# Substitutions in a minibinder against an Erwinia antibiotic biosynthesis monooxygenase

Target, antibiotic biosynthesis monooxygenase from Erwinia (possibly a single domain): MSDKNIRIVAKFISAAGKADELKKVLSAGIKPARAEEGCLHYDLYRSVEDGNVFLFHETWKDAQSVDIHGGQPHTTRSNPGVISYQGQKF

Starting minibinder: DDDDDDDDDELNDLLLGAVRVYVFDPPTRRDALEVARAMLRDLRERGDPETVWSLRIVPSPGGRYLVIVERFRRRRNGRPVARVRLSDYNLVPV

Co-folded model of the target and the binder:
């Protein structure tokens, strides 16, 4: 049984003219993700040099927490496709 | 159920591209490959059909590995879009 923290970085680059709308969509997932029990860190950043570039930095308690997070509606809308890939048997 | 793009991930329409990186500590290369293959398979099966995926495994300091799955939005006529780069940036909290 593994209790290793899972560290994930997700970078998103907006389409031309869409950066402010992208910011809103990505930001909407922050508070719900931080409220999840396995969430240790869930932070959104924007590049100073290129306002089209955003980055999530995430730390989760364990693989199960990541998989629960990946299934949440707030994740599907703001950071889709996240899954631990360490506990694949379902 | 819906006629329009209501069931589409609105995020995909806002993106030029996206990259997700997992950091393994301390991974073997075999473990990194297994994660990368599962991730790419899942993304292909569940991804937007207009999105192209590629995968890389990169060694990093301290005996760690990065598994990088890159996502590109396909343009009309099959032209490739610009790759999302992992360039260093000065970042500020949103």
């Amino acid at each position: 049984m593994s209790d290793k923290n899972i560290r994930i970085v997700a970078k998103f680059i907006s389409a031309a003219g869409k950066a402010d709308e992208l910011k809103k969509v990505l930001s909407a997932g922050i508070k719900p993700a931080r409220a999840e029990e396995g969430c240790l860190h869930y932070d959104l950043y924007r590049s100073v040099e290129d306002g089209n570039v955003f980055l999530f930095h995430e730390t989760w308690k364990d693989a199960q927490s990541v998989d629960i997070h990946g299934g949440q509606p707030h994740t599907t809308r703001s950071n889709p496709g996240v899954i631990s890939y360490q506990g694949q048997k379902f | 159920d819906d006629d329009d793009d209501d069931d589409d991930d609105e995020l995909n329409d806002l993106l030029l591209g996206a990259v997700r990186v997992y950091v393994f500590d301390p991974p073997t290369r075999r473990d990194a490959l297994e994660v990368a293959r599962a991730m790419l398979r899942d993304l292909r099966e569940r991804g937007d059909p207009e999105t192209v995926w590629s995968l890389r495994i990169v060694p990093s300091p301290g005996g760690r590995y990065l598994v990088i799955v890159e996502r590109f939005r396909r343009r009309r006529n099959g032209r490739p879009v610009a790759r999302v780069r992992l360039s260093d940036y000065n970042l500020v909290p949103v």

All structures and effects described here were predicted by modelling, and none was checked by experiment.

## G17H + R20V + M39L

In the binder's first strand, G17 formed backbone hydrogen bonds with target I13, while R20 lay against target I8 and V82 and hydrogen-bonded to N79 and P80. Binder M39, in the second helix, touched target Y85. Predicted affinity fell sharply from that of the starting design, which remained the parent sequence. No reliable complex emerged, so the responsible substitution could not be identified.

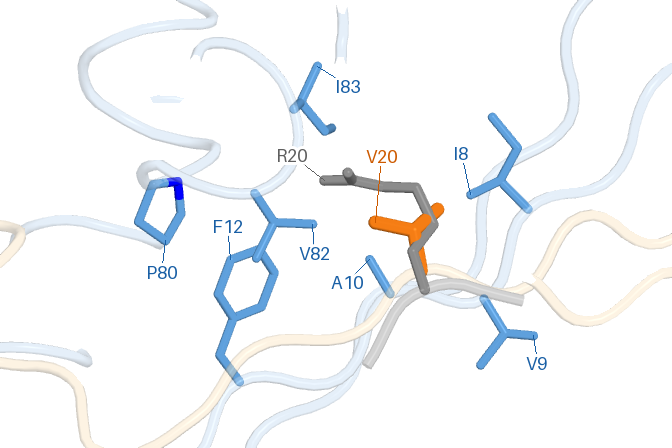
R20V near target I8, P80 and V82, with the old side chain gray, the new one orange and target residues blue. Only one of the repeated predictions is pictured each time, with dashes for its possible hydrogen bonds; a bond that most other predictions lack is treated as absent in the text.

## G17N + R20I + V23I

This candidate again altered G17 and R20, along with V23, whose backbone and side chain both engaged target R7. Predicted affinity rose, and the candidate became the parent sequence. N17 and I23 preserved the strand pairing, and I20 packed on target A10. The binder shifted, bringing its L15, Y22 and F24 against target P80, V66 and I6, respectively, and relieving a like-charge approach between binder R64 and target R7. Better nonpolar packing plausibly contributed, although no substitution was isolated.

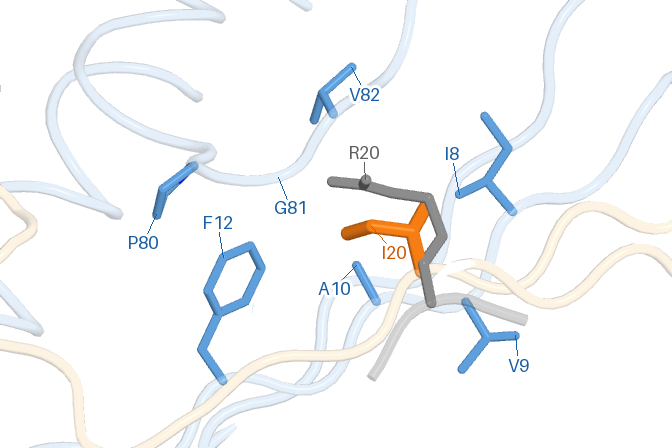
R20I beside target I8, A10 and V82.

## V21L + V69L

Binder V21 paired through its backbone with target V9; V69, in the third strand, had no consistent target contact. The candidate was discarded after a large fall in predicted affinity. L21 kept the pairing and L69 grazed target I83, but binder L15 and Y22 lost their packing on target P80 and V66. The larger leucines may have disturbed how the binder's sheet sat.

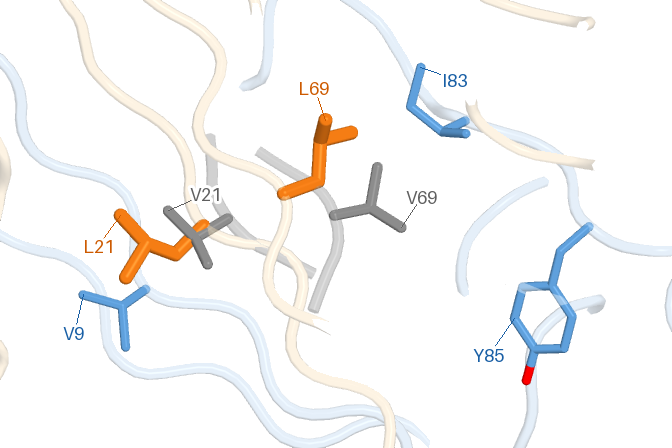
V21L + V69L with target V9, I83 and Y85.

## L11T + I20T + V21P

L11, in the binder's first helix, rested on target S78 and P80, while I20 and V21 engaged target A10 and V9. Predicted affinity dropped steeply, with no dependable binding mode, and the parent sequence was kept. Proline lacks the amide hydrogen needed for strand pairing, and the threonines reduced nonpolar surface; either could have contributed.

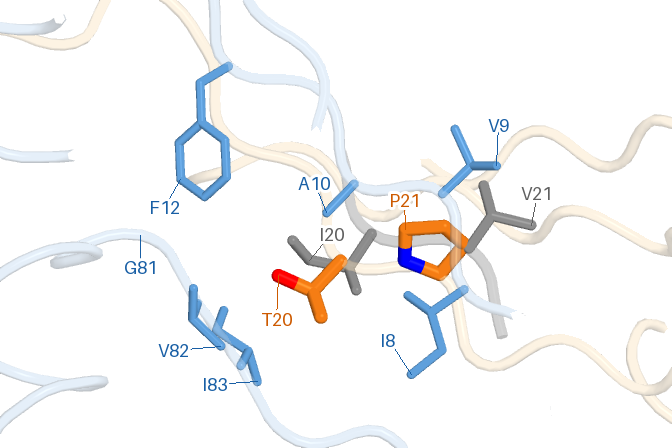
I20T + V21P opposite target I8, V9 and A10.

## L15V + L66F

Binder L15, just before the first strand, contacted target F12, L22 and P80, whereas L66 in the third strand made no lasting contact. A fall in predicted affinity ruled this candidate out. V15 still touched F12 and L22 but no longer P80, and F66 only brushed target R7. Valine may have been too short to fill this hydrophobic patch.

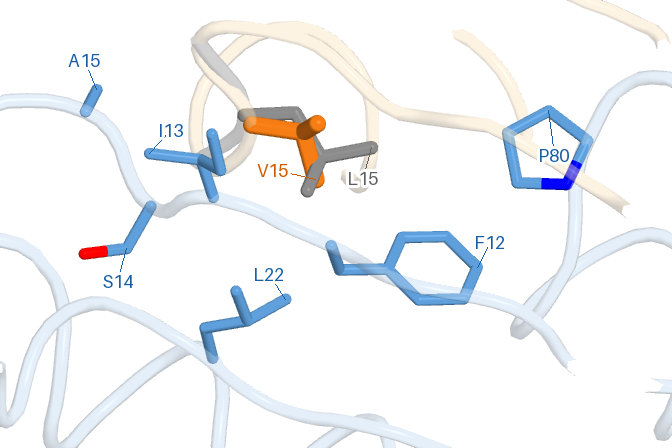
L15V among target F12, L22 and P80.

## V35K + R46V + V94A

In the binder's second helix, V35 touched target M1 and F90, and R46 touched target Y85. The terminal V94 nestled against target K23, L44, Y45 and R46. Predicted affinity fell substantially, and none was retained. K35 traded its packing for a salt bridge to target D3, V46 stayed on Y85, and A94 made fewer packing contacts. Lost hydrophobic burial probably outweighed the new ion pair.

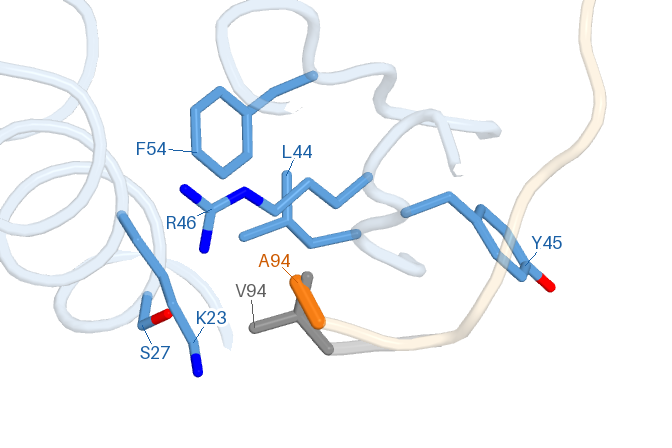
V94A beside target K23, L44, Y45 and R46.

## N17V + L86W

Binder N17 was backbone-paired with target I13, and loop residue L86 lay on target V9 and K11. The parent sequence stood, as predicted affinity declined steeply. V17 added packing on I13, while W86 kept only V9, and binder P27 left target D3. Tryptophan may have fitted the loop poorly, but these modest contact changes did not explain so large an effect.

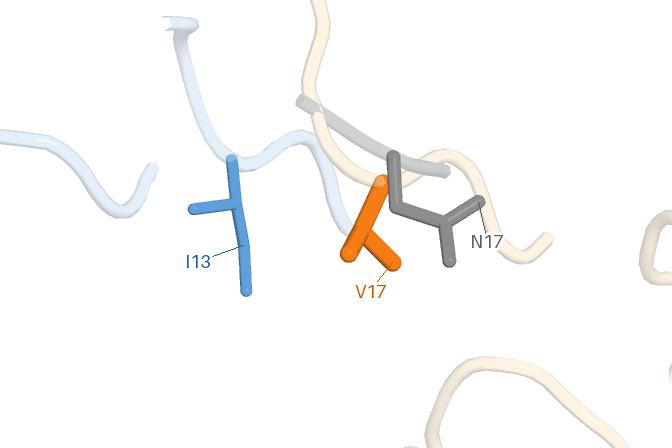
N17V next to target I13.

## Y89F + L91F + P93I

Near the binder's C terminus, Y89 hydrogen-bonded to target K11 and touched S47 and V53. In the fourth strand, L91 contacted target Y45 and S47, and P93 lay on Y45. Predicted affinity fell heavily, and the candidate was dropped without yielding a credible complex. Removing the tyrosine hydroxyl or crowding this short strand were possible causes.

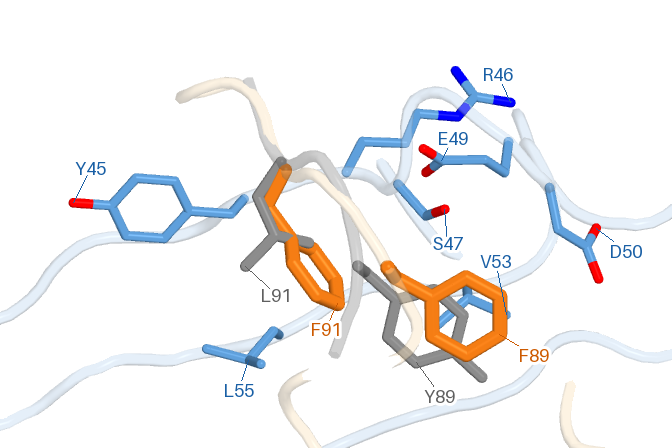
L91F + Y89F near target Y45, S47 and V53.

## L16E + Y22F + A38L

Binder L16 paired with and packed on target I13, Y22 touched target I8 and V66, and helical A38 met target F90. Predicted affinity fell, leaving the parent sequence in place. E16 lost contact, F22 moved to target A10 and Y85, and L38 reached target D67. The strand slipped by two residues, so that binder V21 paired with target K11 instead of V9. Glutamate's poor match to the nonpolar I13 may have encouraged the slip.

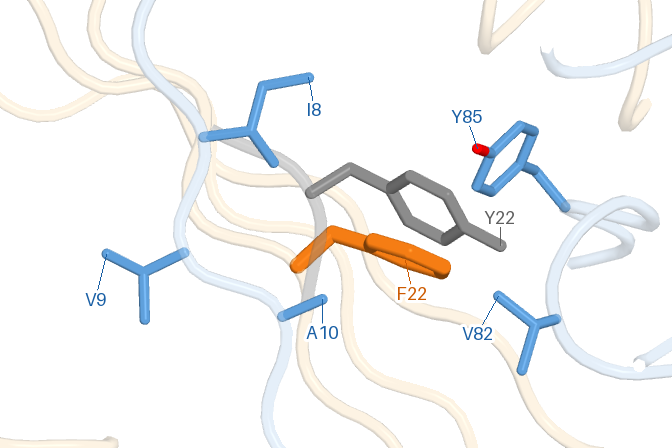
Y22F with target I8, A10 and Y85, the old binder laid onto the new pose.

## I20N + D25N

Binder I20 packed on target A10, and D25, in the following loop, on target K4. These substitutions brought a large fall in predicted affinity and were rejected. N20 hydrogen-bonded to target N79, N25 disengaged, and the binder shifted, losing contacts with target P80, V66 and I13. The hydrogen bond apparently did not compensate for lost packing and the removal of an acid near K4.

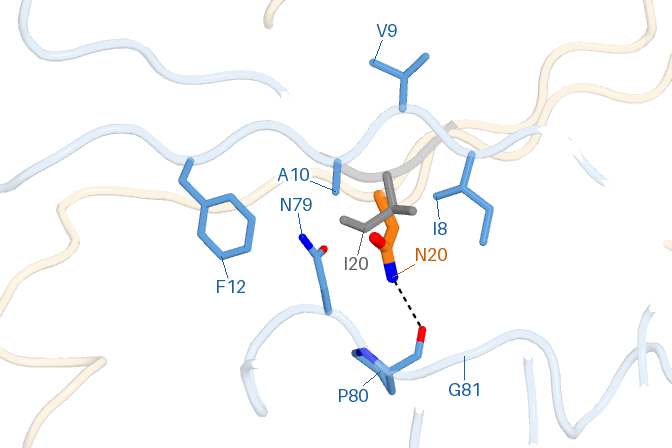
I20N near target A10, N79 and P80.

## V19K + P27D

Binder V19 met target K11 through both backbone and side chain, while loop residue P27 touched target S2 and D3. Predicted affinity was far lower, so neither was kept. K19 retained only backbone pairing, D27 lost contact, and in the shifted complex binder L86 left target V9 and K11. Each substitution introduced a charge near a like one, suggesting repulsion.

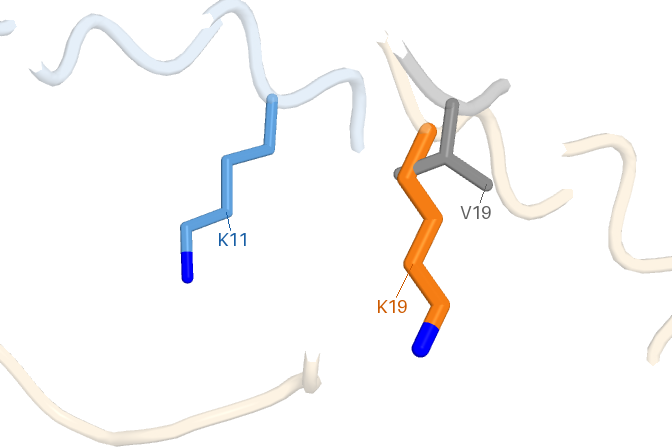
V19K opposite target K11.

## D13M + R64D + V69I

Binder D13, in the first helix, skimmed target A15 and K18. R64 formed a salt bridge with target D3 and touched K4, and V69 had no regular contact. Predicted affinity plunged, and the parent sequence was unchanged. No trustworthy structure resulted, but charge reversal opposite D3 was a plausible contributor.

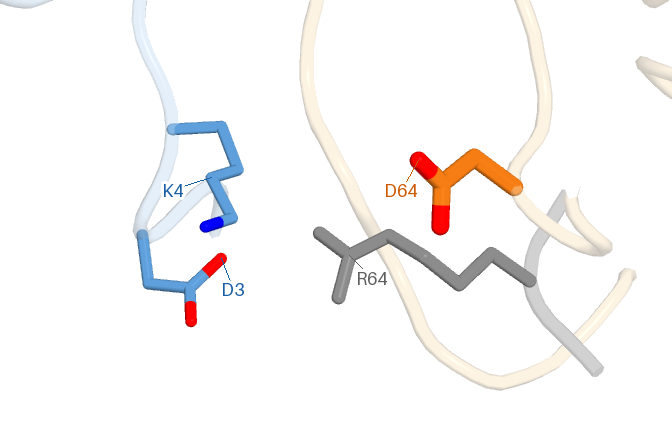
R64D near target D3 and K4, the variant laid onto the earlier design's pose.

## D8L + V52L

Neither D8, in the binder's first helix, nor loop residue V52 consistently touched the target. With a rise in predicted affinity, this candidate became the parent sequence. L8 lightly contacted target T76 and P80, and L52 remained away from the interface. Binder V21 and V84 now packed on target V9, and R83 replaced R85 in bonding to target K11. Leucine may have stabilized the helix and suited the nonpolar P80, although the contacts gave no decisive explanation.

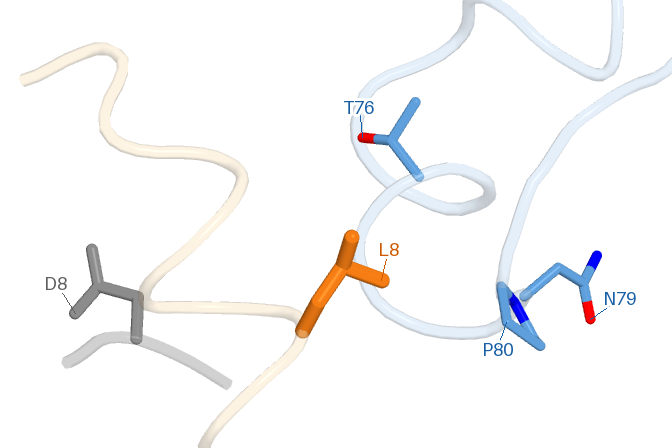
D8L near target T76, N79 and P80, the old binder laid onto the new pose.

## N17G + V19S + I23V

Binder N17, V19 and I23 paired with target I13, K11 and R7, respectively, and the latter two also packed on their partners. Predicted affinity fell markedly, no convincing complex formed, and the candidate was set aside. G17 and V23 had been compatible with a complex in the starting design, so suspicion fell on S19, which favors strands less than valine, or on the combination.

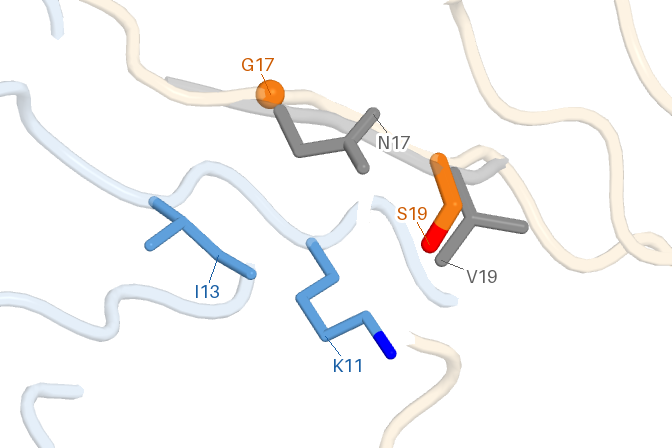
V19S + N17G facing target K11 and I13.

## E34R + D42E + D48I

In the binder's second helix, E34 grazed target F90 and D42 grazed target I83, S84 and Y85; loop residue D48 had no persistent contact. Predicted affinity rose, and all three entered the parent sequence. E42 packed on I83 and S84, R34 barely reached target M1, and I48 stayed off the interface. Glutamate's longer reach and greater helix propensity may have helped, but its contribution was not isolated.

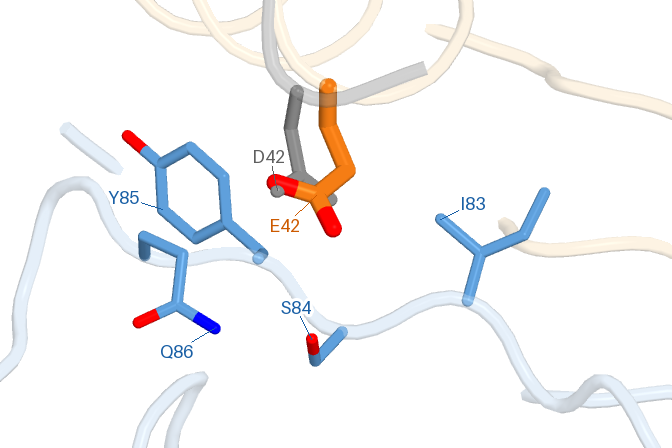
D42E beside target I83, S84 and Y85.

## L16F + L43I + R83I

Binder L16 engaged target I13, helical L43 packed on target I83, and the backbone of loop residue R83 bonded to target K11. Predicted affinity fell a long way, and the substitutions were abandoned. F16 kept its contacts, but I43 scarcely touched its partner and the new isoleucine at 83 disengaged. Binder D88 lost its salt bridge to K11, and Y89 its hydrogen bond to target H57, suggesting that the loop had been disturbed.

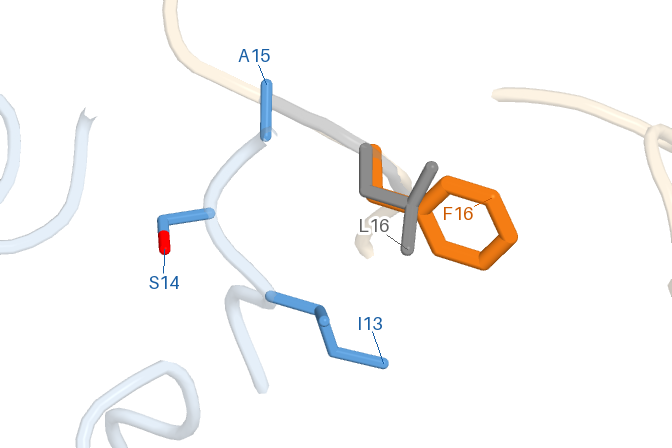
L16F alongside target I13, S14 and A15.

## L15I + L16V + F72R

Binder L15 sat on target F12 and L22, and L16 on target I13; F72, in the third strand, lacked stable target contacts. A steep fall in predicted affinity left the parent sequence intact. I15 and V16 kept those contacts, V16 added target A15, and R72 made none. Binder R83, V84 and D88, however, lost contacts with target V9 or K11. Replacing F72 may have unsettled the fold beneath this loop.

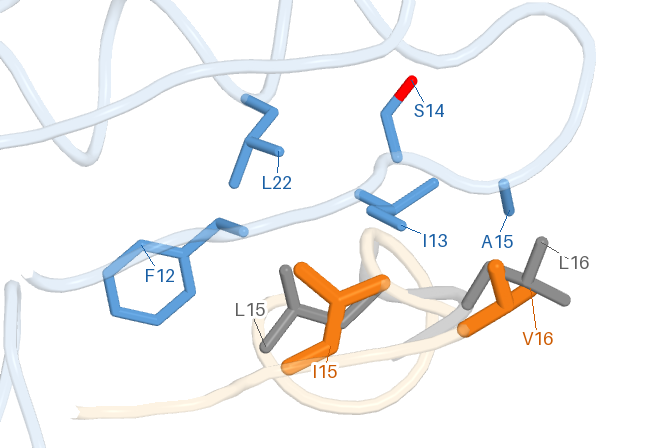
L15I + L16V against target F12, I13, A15 and L22.

## D25P + V69L + V92R

Binder D25 lightly touched target S2 and D3, V69 had no sustained contact, and V92 paired with and packed on target R46. Predicted affinity dropped sharply, and the candidate was not adopted. No reliable complex was obtained; repulsion between the new arginine and R46, or backbone strain from proline, could have been involved.

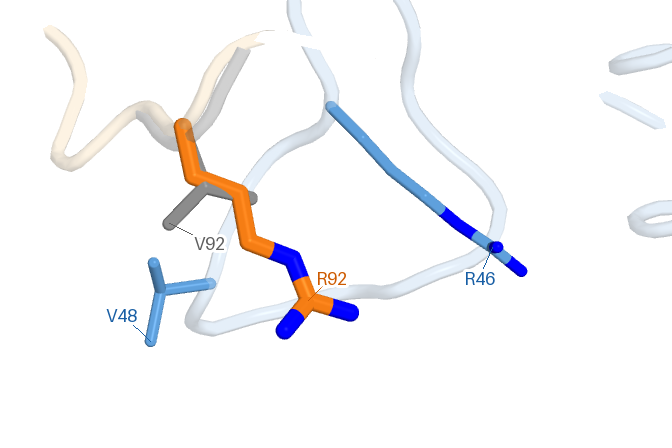
V92R near target R46 and V48.

## Best design and what the target favors

The best design carried D8L + G17N + R20I + V23I + E34R + D42E + D48I + V52L. Its interface was modelled with confidence, and its predicted affinity was far above that of the start.

Final sequence: DDDDDDDLDELNDLLLNAVIVYIFDPPTRRDALRVARAMLRELRERGIPETLWSLRIVPSPGGRYLVIVERFRRRRNGRPVARVRLSDYNLVPV

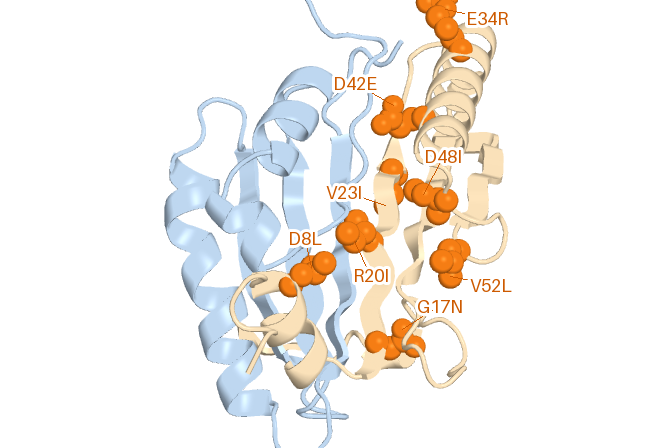
The final complex, with the target pale blue, the binder pale orange and side chains differing from the start as orange spheres.

The predictions favored two stretches of backbone pairing: binder residues 16–23 along target R7–I13, and 90–94 along target L44–V48. Uncharged, strand-forming side chains suited these stretches, notably binder V19, I20, V21, I23, L91 and V92. Binder L8 and L11 covered target P80, L14 and L15 covered the patch around target L22, and Y22, M39 and L43 gathered around target I83. The terminal V94 supplied nonpolar bulk against target L44 and Y45. Useful polar contacts appeared to include binder R64 with target D3, D88 with target K11, and Y89 with target H57.

Because substitutions came in groups, the cautions remained inferences. The predictions argued against proline or serine in the first strand, small polar residues at binder position 20, shorter side chains at 15 and 94, acids facing target D3 or I13, and positive charges directly opposite target K11 or R46. They also favored preserving the binder loop at 83–89, whose contacts weakened in several candidates with lower predicted affinity.